# Mutating a minibinder against a Eubacteriales dUTPase

The target was dUTPase from Eubacteriales.

Target sequence: MYHIAKLYQNEEKRLASSGEEIFSRQFFDKALLNFMSQLGMLYQTLSRKANRKELMGAYVNGFKGILTIGVALHCQEDISEPEIGSDRPLSEQVFFELYEKCNVLTYTLKDSAFYSLFSSYLALGKMLGLNFDDISYVYYEEKD

Starting binder sequence: MRERYMSLALAIMLRHRDLGERWEAAGGTSPELREKMDAASRAQFSLFVALHEEEEKKKKKKQ

Computed backbone of the complex, before any changes:
Amino acid sequence: MYHIAKLYQNEEKRLASSGEEIFSRQFFDKALLNFMSQLGMLYQTLSRKANRKELMGAYVNGFKGILTIGVALHCQEDISEPEIGSDRPLSEQVFFELYEKCNVLTYTLKDSAFYSLFSSYLALGKMLGLNFDDISYVYYEEKD
Amino acid sequence: MRERYMSLALAIMLRHRDLGERWEAAGGTSPELREKMDAASRAQFSLFVALHEEEEKKKKKKQ
Repeated sequence: MYHIAKLYQNEEKRLASSGEEIFSRQFFDKALLNFMSQLGMLYQTLSRKANRKELMGAYVNGFKGILTIGVALHCQEDISEPEIGSDRPLSEQVFFELYEKCNVLTYTLKDSAFYSLFSSYLALGKMLGLNFDDISYVYYEEKD
Repeated sequence: MRERYMSLALAIMLRHRDLGERWEAAGGTSPELREKMDAASRAQFSLFVALHEEEEKKKKKKQ
């Protein structure tokens, strides 16, 4: 759990060096759309029953995406470990709910809406049988 | 192709944002607005799944 703060710091450093206007509405909207695209990729990867390596890669891409959204919302300034929700049988409904939470976030812009989204994404990882240590390891191995 | 999917997804996101603001202004109880918001989210889900299905088909053709 301590490593969430380090993950935010790593993403913040990367984004700060990119030269992008990371606190603009335009950047936030782009980050959110990219995350929604990554959710679609993850669903497609599951639907075609891709191997565990491909599945982990798709999940980590989404994990990077949600950290970027968090930085755009200044969540790294008041770091809380997200609560991991209870898992349940995986279905399209899980993905629909993630999309709805993304869209709720776009008009509320509240920390609570972001943490609800993050909590649900982490629960998805648990439903997929992916553990945090492996997710974190793959996250740090991939070149930005 | 990807640009086209992203542009459409953006348009739907902006529509959902407008609907959500109207929904809250109406007290968060309008079933008509709720239904339209749900439809927009499902459309985005379907759109992005279609994008990645097409991208996977392209990868297989190149192999």

Every structure and effect described here came from computational prediction, and binding was never measured.

## R42->A

The mutation R42->A, in the binder's second helix, was predicted to leave binding about the same. R42 had packed against the target's F96, and alanine still reached that ring, which the binder's F45 now touched as well. The arginine's long, charged end therefore seemed to add little. The starting design remained the running best.

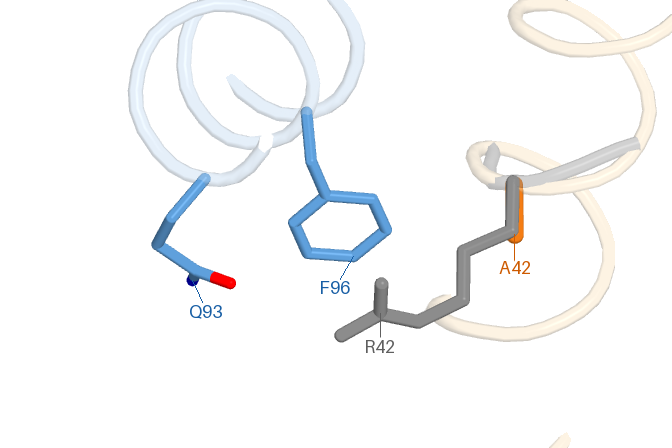
R42->A near target Q93 and F96, with the old side chain in gray, the new one in orange and the target's residues in blue. Each close-up shows one of several predicted models, with close polar atoms joined by dashes; only those that persist from model to model count as bonds in the text.

## D38->F

Predicted binding also held steady with D38->F, one turn earlier in the same helix. D38 had rested against target F96 with its negative charge close to that of target E100. Phenylalanine removed the pairing of like charges and packed against both residues, while binder F45 again picked up F96. The change looked chemically favorable, but it brought no clear benefit and was not kept.

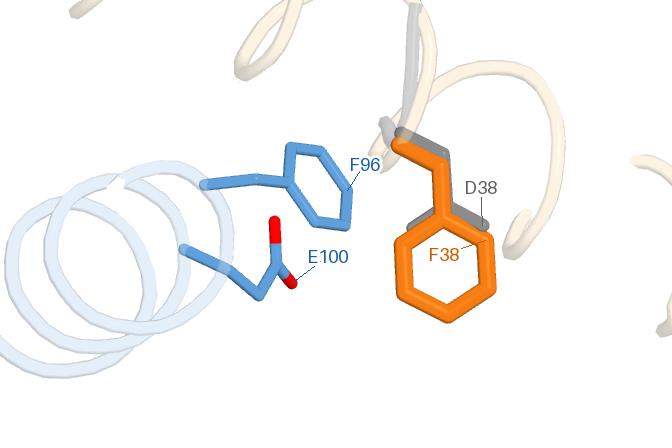
D38->F beside target F96 and E100.

## D38->L

A smaller hydrophobic residue at that position, D38->L, made no real difference to predicted binding either. Leucine lay against target F96 and E100 without the aspartate's charge. Elsewhere, binder F45 gained contact with F96 as binder S41 lost it, and binder E56 reached target Q44. With two uncharged replacements faring alike, the repulsion from E100 appeared to cost little. D38 stayed.

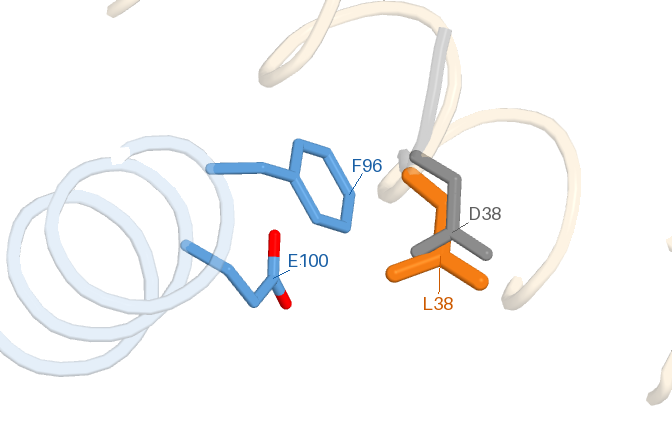
D38->L beside target F96 and E100.

## F45->N

F45->N was predicted to weaken binding sharply. In the running best, this second-helix phenylalanine sat among the target's Y43, F95 and Y99. The mutant could not be placed on the target with confidence, so its contacts were unknown. A short, polar amide was probably a poor substitute for a broad nonpolar ring in such an aromatic patch, and the mutation was dropped.

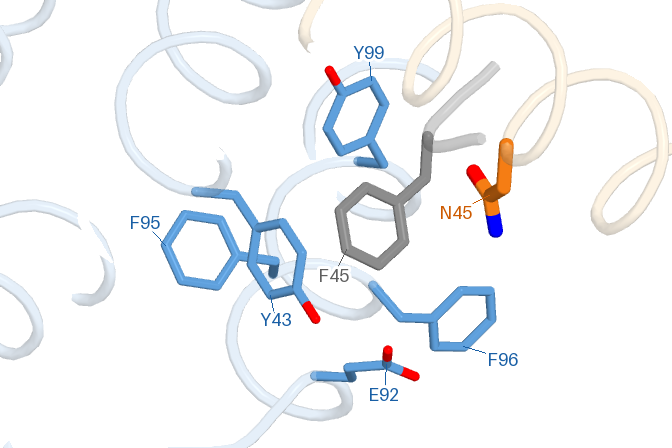
F45->N, with the mutant overlaid on the earlier design's pose, among target Y43, E92, F95, F96 and Y99.

## M37->F

A large loss of predicted binding followed M37->F, also in the second helix. The binder's methionine had packed against target Y107, whereas the phenylalanine mutant had no reliable bound structure. Both side chains are hydrophobic, so shape was the likelier problem: methionine can bend into a space that a rigid ring may not fit. M37 was retained.

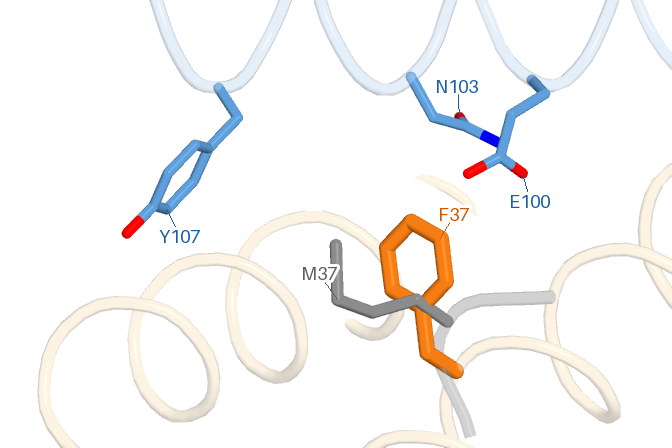
M37->F near target E100, N103 and Y107.

## S41->D

The S41->D mutant was expected to bind far more weakly than the running best. The binder's small S41, midway along the second helix, had touched target F96 and formed hydrogen bonds with target E100 and N103. With aspartate, the predicted arrangement became uncertain. Replacing a hydroxyl that can donate a hydrogen bond with a larger, negative group right beside E100 plausibly caused both repulsion and crowding. The serine stayed.

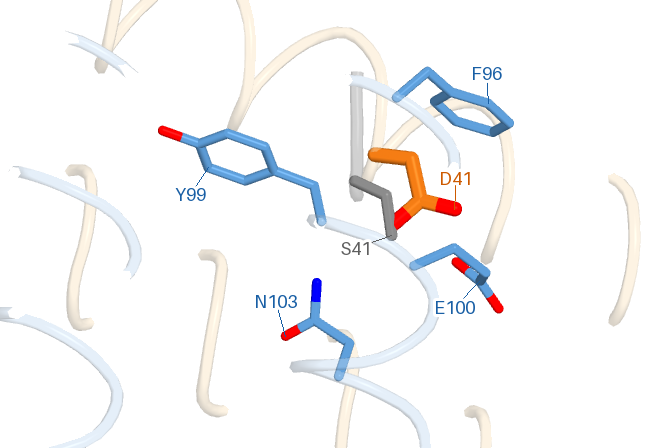
S41->D, with the mutant overlaid on the earlier design's pose, near target F96, Y99, E100 and N103.

## F45->H

F45->H was predicted to weaken binding greatly. Histidine kept a flat ring at the position that had faced target Y43, F95 and Y99, but this ring is smaller and more polar, and no trustworthy complex emerged. Together with the asparagine mutant, this suggested that the patch needed phenylalanine's size and hydrophobic character, and that aromaticity alone was not enough. The running best was unchanged.

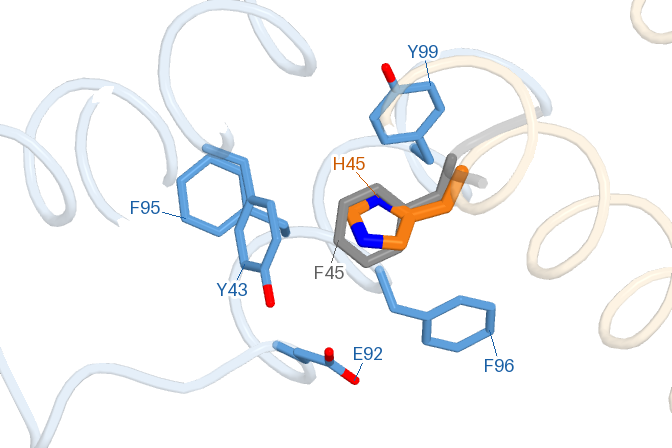
F45->H, with the mutant overlaid on the earlier design's pose, among target Y43, E92, F95, F96 and Y99.

## S7->A and D38->R

Together, S7->A and D38->R left predicted binding essentially where it was. Position 7, in the binder's first helix, had no stable contact with the target as either residue. R38 kept the packing against target F96 and turned the like-charge pairing with target E100 into a salt bridge.

However, binder H16 and S41 both lost their hydrogen bonds to E100, and S41 slipped away from F96. Binder R17 gained a hydrogen bond to the backbone of target T106, and binder F45 touched F96. The new salt bridge may simply have replaced other partners of the same glutamate. Neither mutation was carried forward.

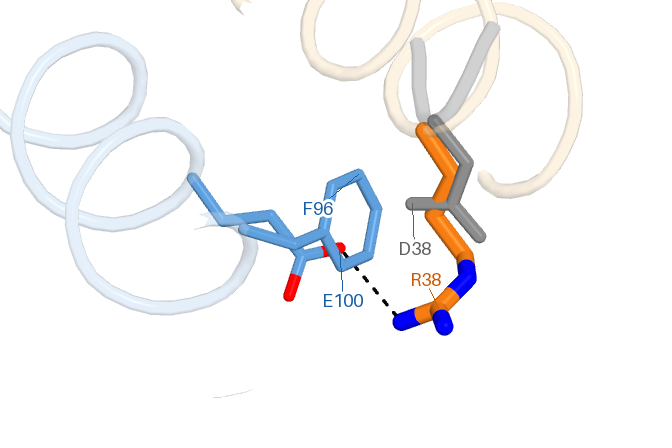
D38->R beside target F96 and E100.

## F48->Q

With F48->Q, predicted binding weakened severely. This second-helix ring of the binder had covered the target's M36, S37 and Y99, and the glutamine mutant gave no dependable docking arrangement. A flexible, polar side chain probably could not cover the methionine and tyrosine as well as a flat hydrophobic one. F48 was kept.

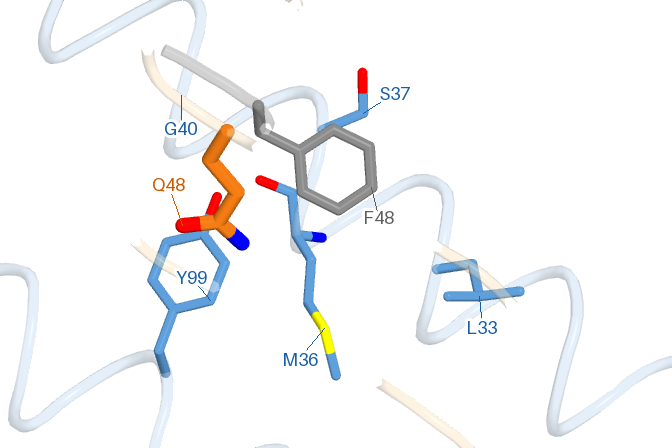
F48->Q, with the mutant overlaid on the earlier design's pose, near target L33, M36, S37, G40 and Y99.

## V49->M

Lengthening the next residue through V49->M was predicted to weaken binding. Valine had packed against target Y43, and methionine reached both Y43 and G40. Binder R2 also gained a hydrogen bond to target S37, but binder S41 lost its packing on target F96 and binder E56 its packing on target R48. The longer side chain may have nudged the helix out of its better fit. The starting design was still the running best.

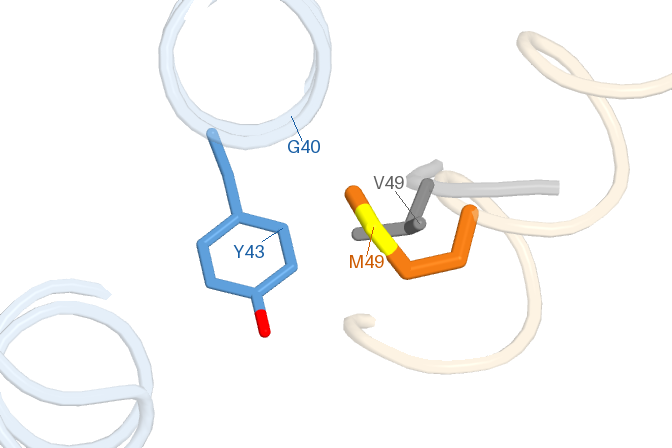
V49->M beside target G40 and Y43.

## H16->Y

H16->Y, in the binder's first helix, was predicted to strengthen binding. Histidine had formed a hydrogen bond with target E100 and packed against target N103. Tyrosine preserved both interactions and added packing against E100 and target Y107. Its larger ring probably covered more of the surface while its hydroxyl still satisfied the glutamate.

Binder F45 also touched target F96, although that contact had appeared in several mutants without any benefit. The H16->Y mutant became the running best.

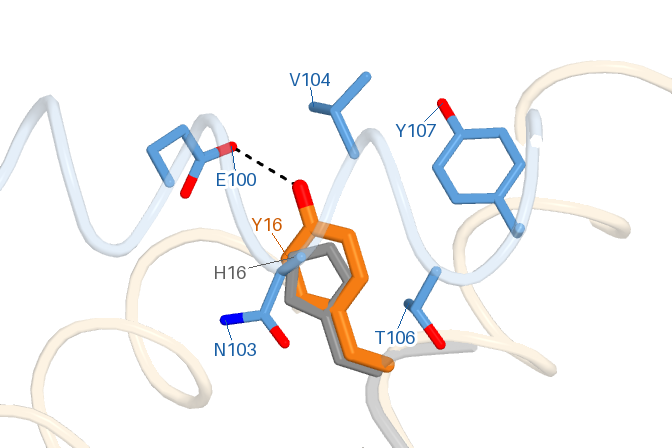
H16->Y among target E100, N103, V104, T106 and Y107.

## H52->I

Added to the Y16 design, H52->I weakened predicted binding. The binder's H52, farther along the second helix, had formed hydrogen bonds to the side chain and backbone of target S37 while packing against target G40, M41 and Q44. Isoleucine kept the packing, but its side chain cannot form hydrogen bonds. Binder Q44 also lost contact with target Y99, and binder E56 stopped packing on target R48. Hydrophobic contact alone seemed insufficient here, so the histidine stayed.

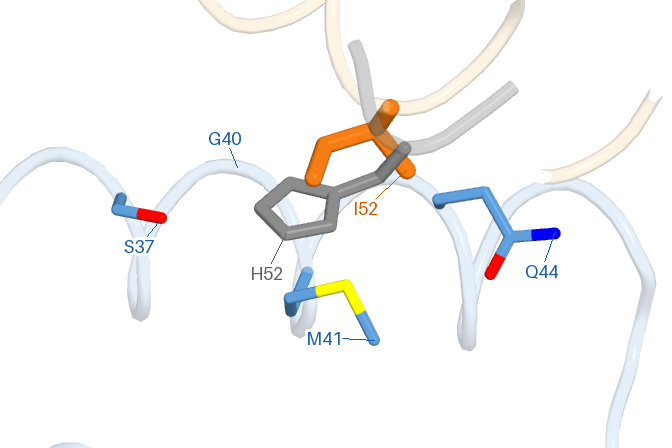
H52->I near target S37, G40, M41 and Q44.

## A9->G and K59->R

The pair A9->G and K59->R was predicted to strengthen binding relative to the running best. Position 9, in the first helix, only grazed target L33 before and after. Near the end of the second helix, K59 had made no lasting contact, whereas R59 lay close to the like charge of target R48.

The surrounding packing shifted. Binder M6 gained target S37, binder M13 gained target M36, and binder F48 gained target L33. Meanwhile, binder L10 and M13 left L33, and binder R17 no longer packed on target R25. The mutated residues' own contacts did not explain the gain, especially as glycine usually destabilizes helices and like charges repel. Neither mutation could be credited separately, and both joined Y16 in the new running best.

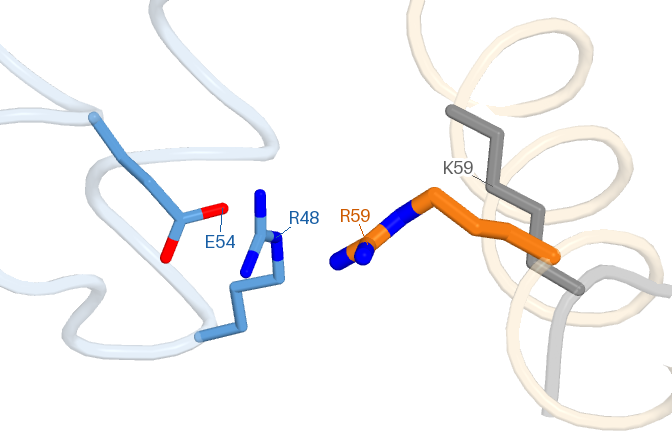
K59->R near target R48 and E54.

## H52->F and E56->N

Combining H52->F with E56->N produced a mutant with weaker predicted binding. Phenylalanine packed against target S37, G40, M41 and Q44, but lacked the histidine's hydrogen bonds to S37. One turn along the helix, E56 had packed against target R48 and formed a salt bridge with it, while the neutral N56 touched only target Q44. The missing hydrogen bonds echoed H52->I, although the lost salt bridge could also have contributed. Both mutations were discarded.

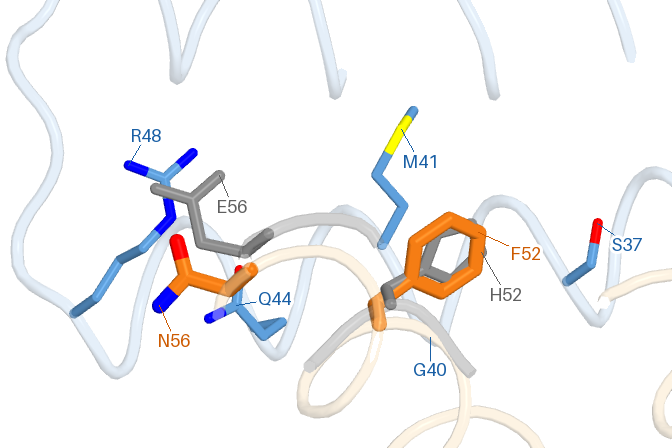
H52->F and E56->N near target S37, G40, M41, Q44 and R48.

## R17->K and F48->H

R17->K together with F48->H was predicted to weaken binding by a wide margin. Despite lying near the positive target R25, the first-helix R17 had formed a salt bridge with target D29, hydrogen-bonded to the side chain and backbone of T106, and packed on Y107. Lysine kept the charge but merely brushed Y107, perhaps because it lacks arginine's broad, hydrogen-bonding guanidinium group.

H48 still met target M36, S37 and Y99 but lost L33. The binder also lost the hydrogen bond from its Q44 to target N103, the packing of its F45 on target E92, and the salt bridge from its E56 to target R48. Either mutation could have been responsible, and neither was kept.

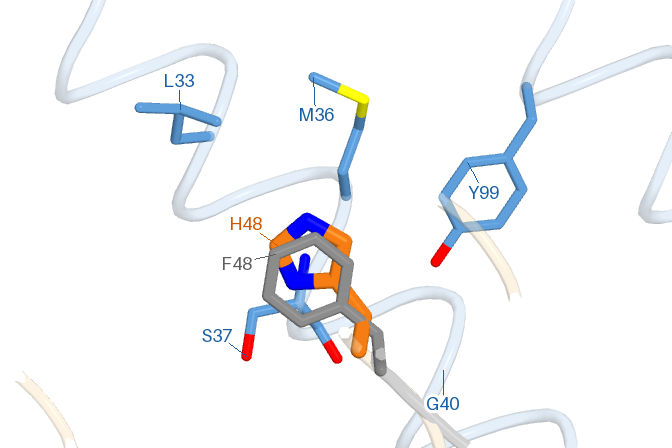
F48->H near target L33, M36, S37, G40 and Y99.

## M6->F and Q44->M

Predicted binding fell steeply with M6->F and Q44->M. In the first helix, M6 had lain against target L33 and S37. In the second, the binder's Q44 had packed on target M36 and Y99 and formed a hydrogen bond with target N103. The mutant's position on the target was too uncertain to reveal new contacts. A rigid ring at position 6 might have crowded the surface, and methionine at position 44 gave up the amide that paired with N103, but these effects could not be separated. The running best stood.

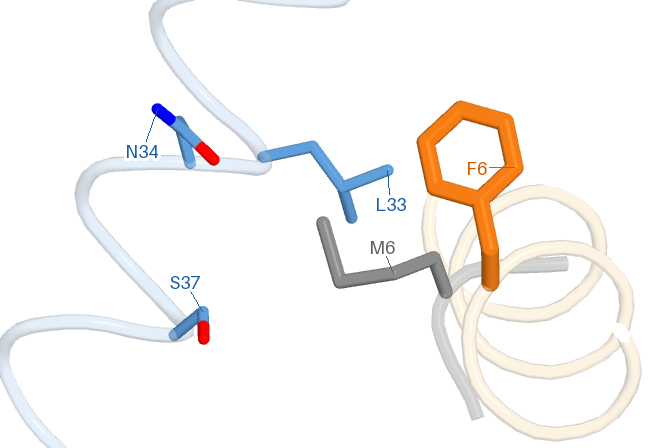
M6->F, with the mutant overlaid on the earlier design's pose, near target L33, N34 and S37.

## The resulting design

The best design overall carried A9->G, H16->Y and K59->R. It was predicted to bind more strongly than the starting design, and its interface was modelled with confidence.

Final binder sequence: MRERYMSLGLAIMLRYRDLGERWEAAGGTSPELREKMDAASRAQFSLFVALHEEEEKKRKKKQ

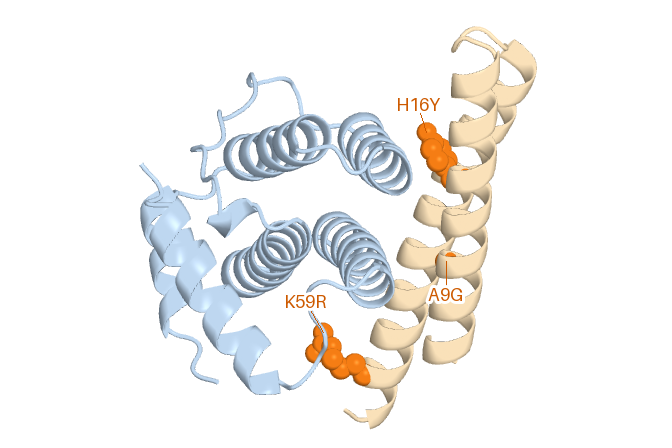
The final complex, with the target in pale blue, the binder in pale orange and the side chains that differ from the start as orange spheres.

## What this target wants from a binder

The predictions favored large hydrophobic rings at binder positions 45 and 48, with F45 against target Y43, F95, F96 and Y99, and F48 against target L33, M36, S37 and Y99. Around this core, they favored a small hydroxyl at position 41 for target E100 and N103, tyrosine at 16 for E100, N103 and Y107, and histidine at 52 to hydrogen-bond with target S37.

Binder R17, Q44 and E56 made polar links to target D29 and T106, N103, and R48, respectively, and binder M6 packed on target L33 and S37. These looked worth keeping, though each was changed only alongside another residue. G9 and R59 were likewise supported only as a pair. Binder positions 38 and 42 tolerated the replacements tried, without predicted gain.

The predictions argued against polar replacements at binder positions 45 and 48, an acid at 41, purely hydrophobic residues at 52, and the bulkier phenylalanine at 37 or methionine at 49.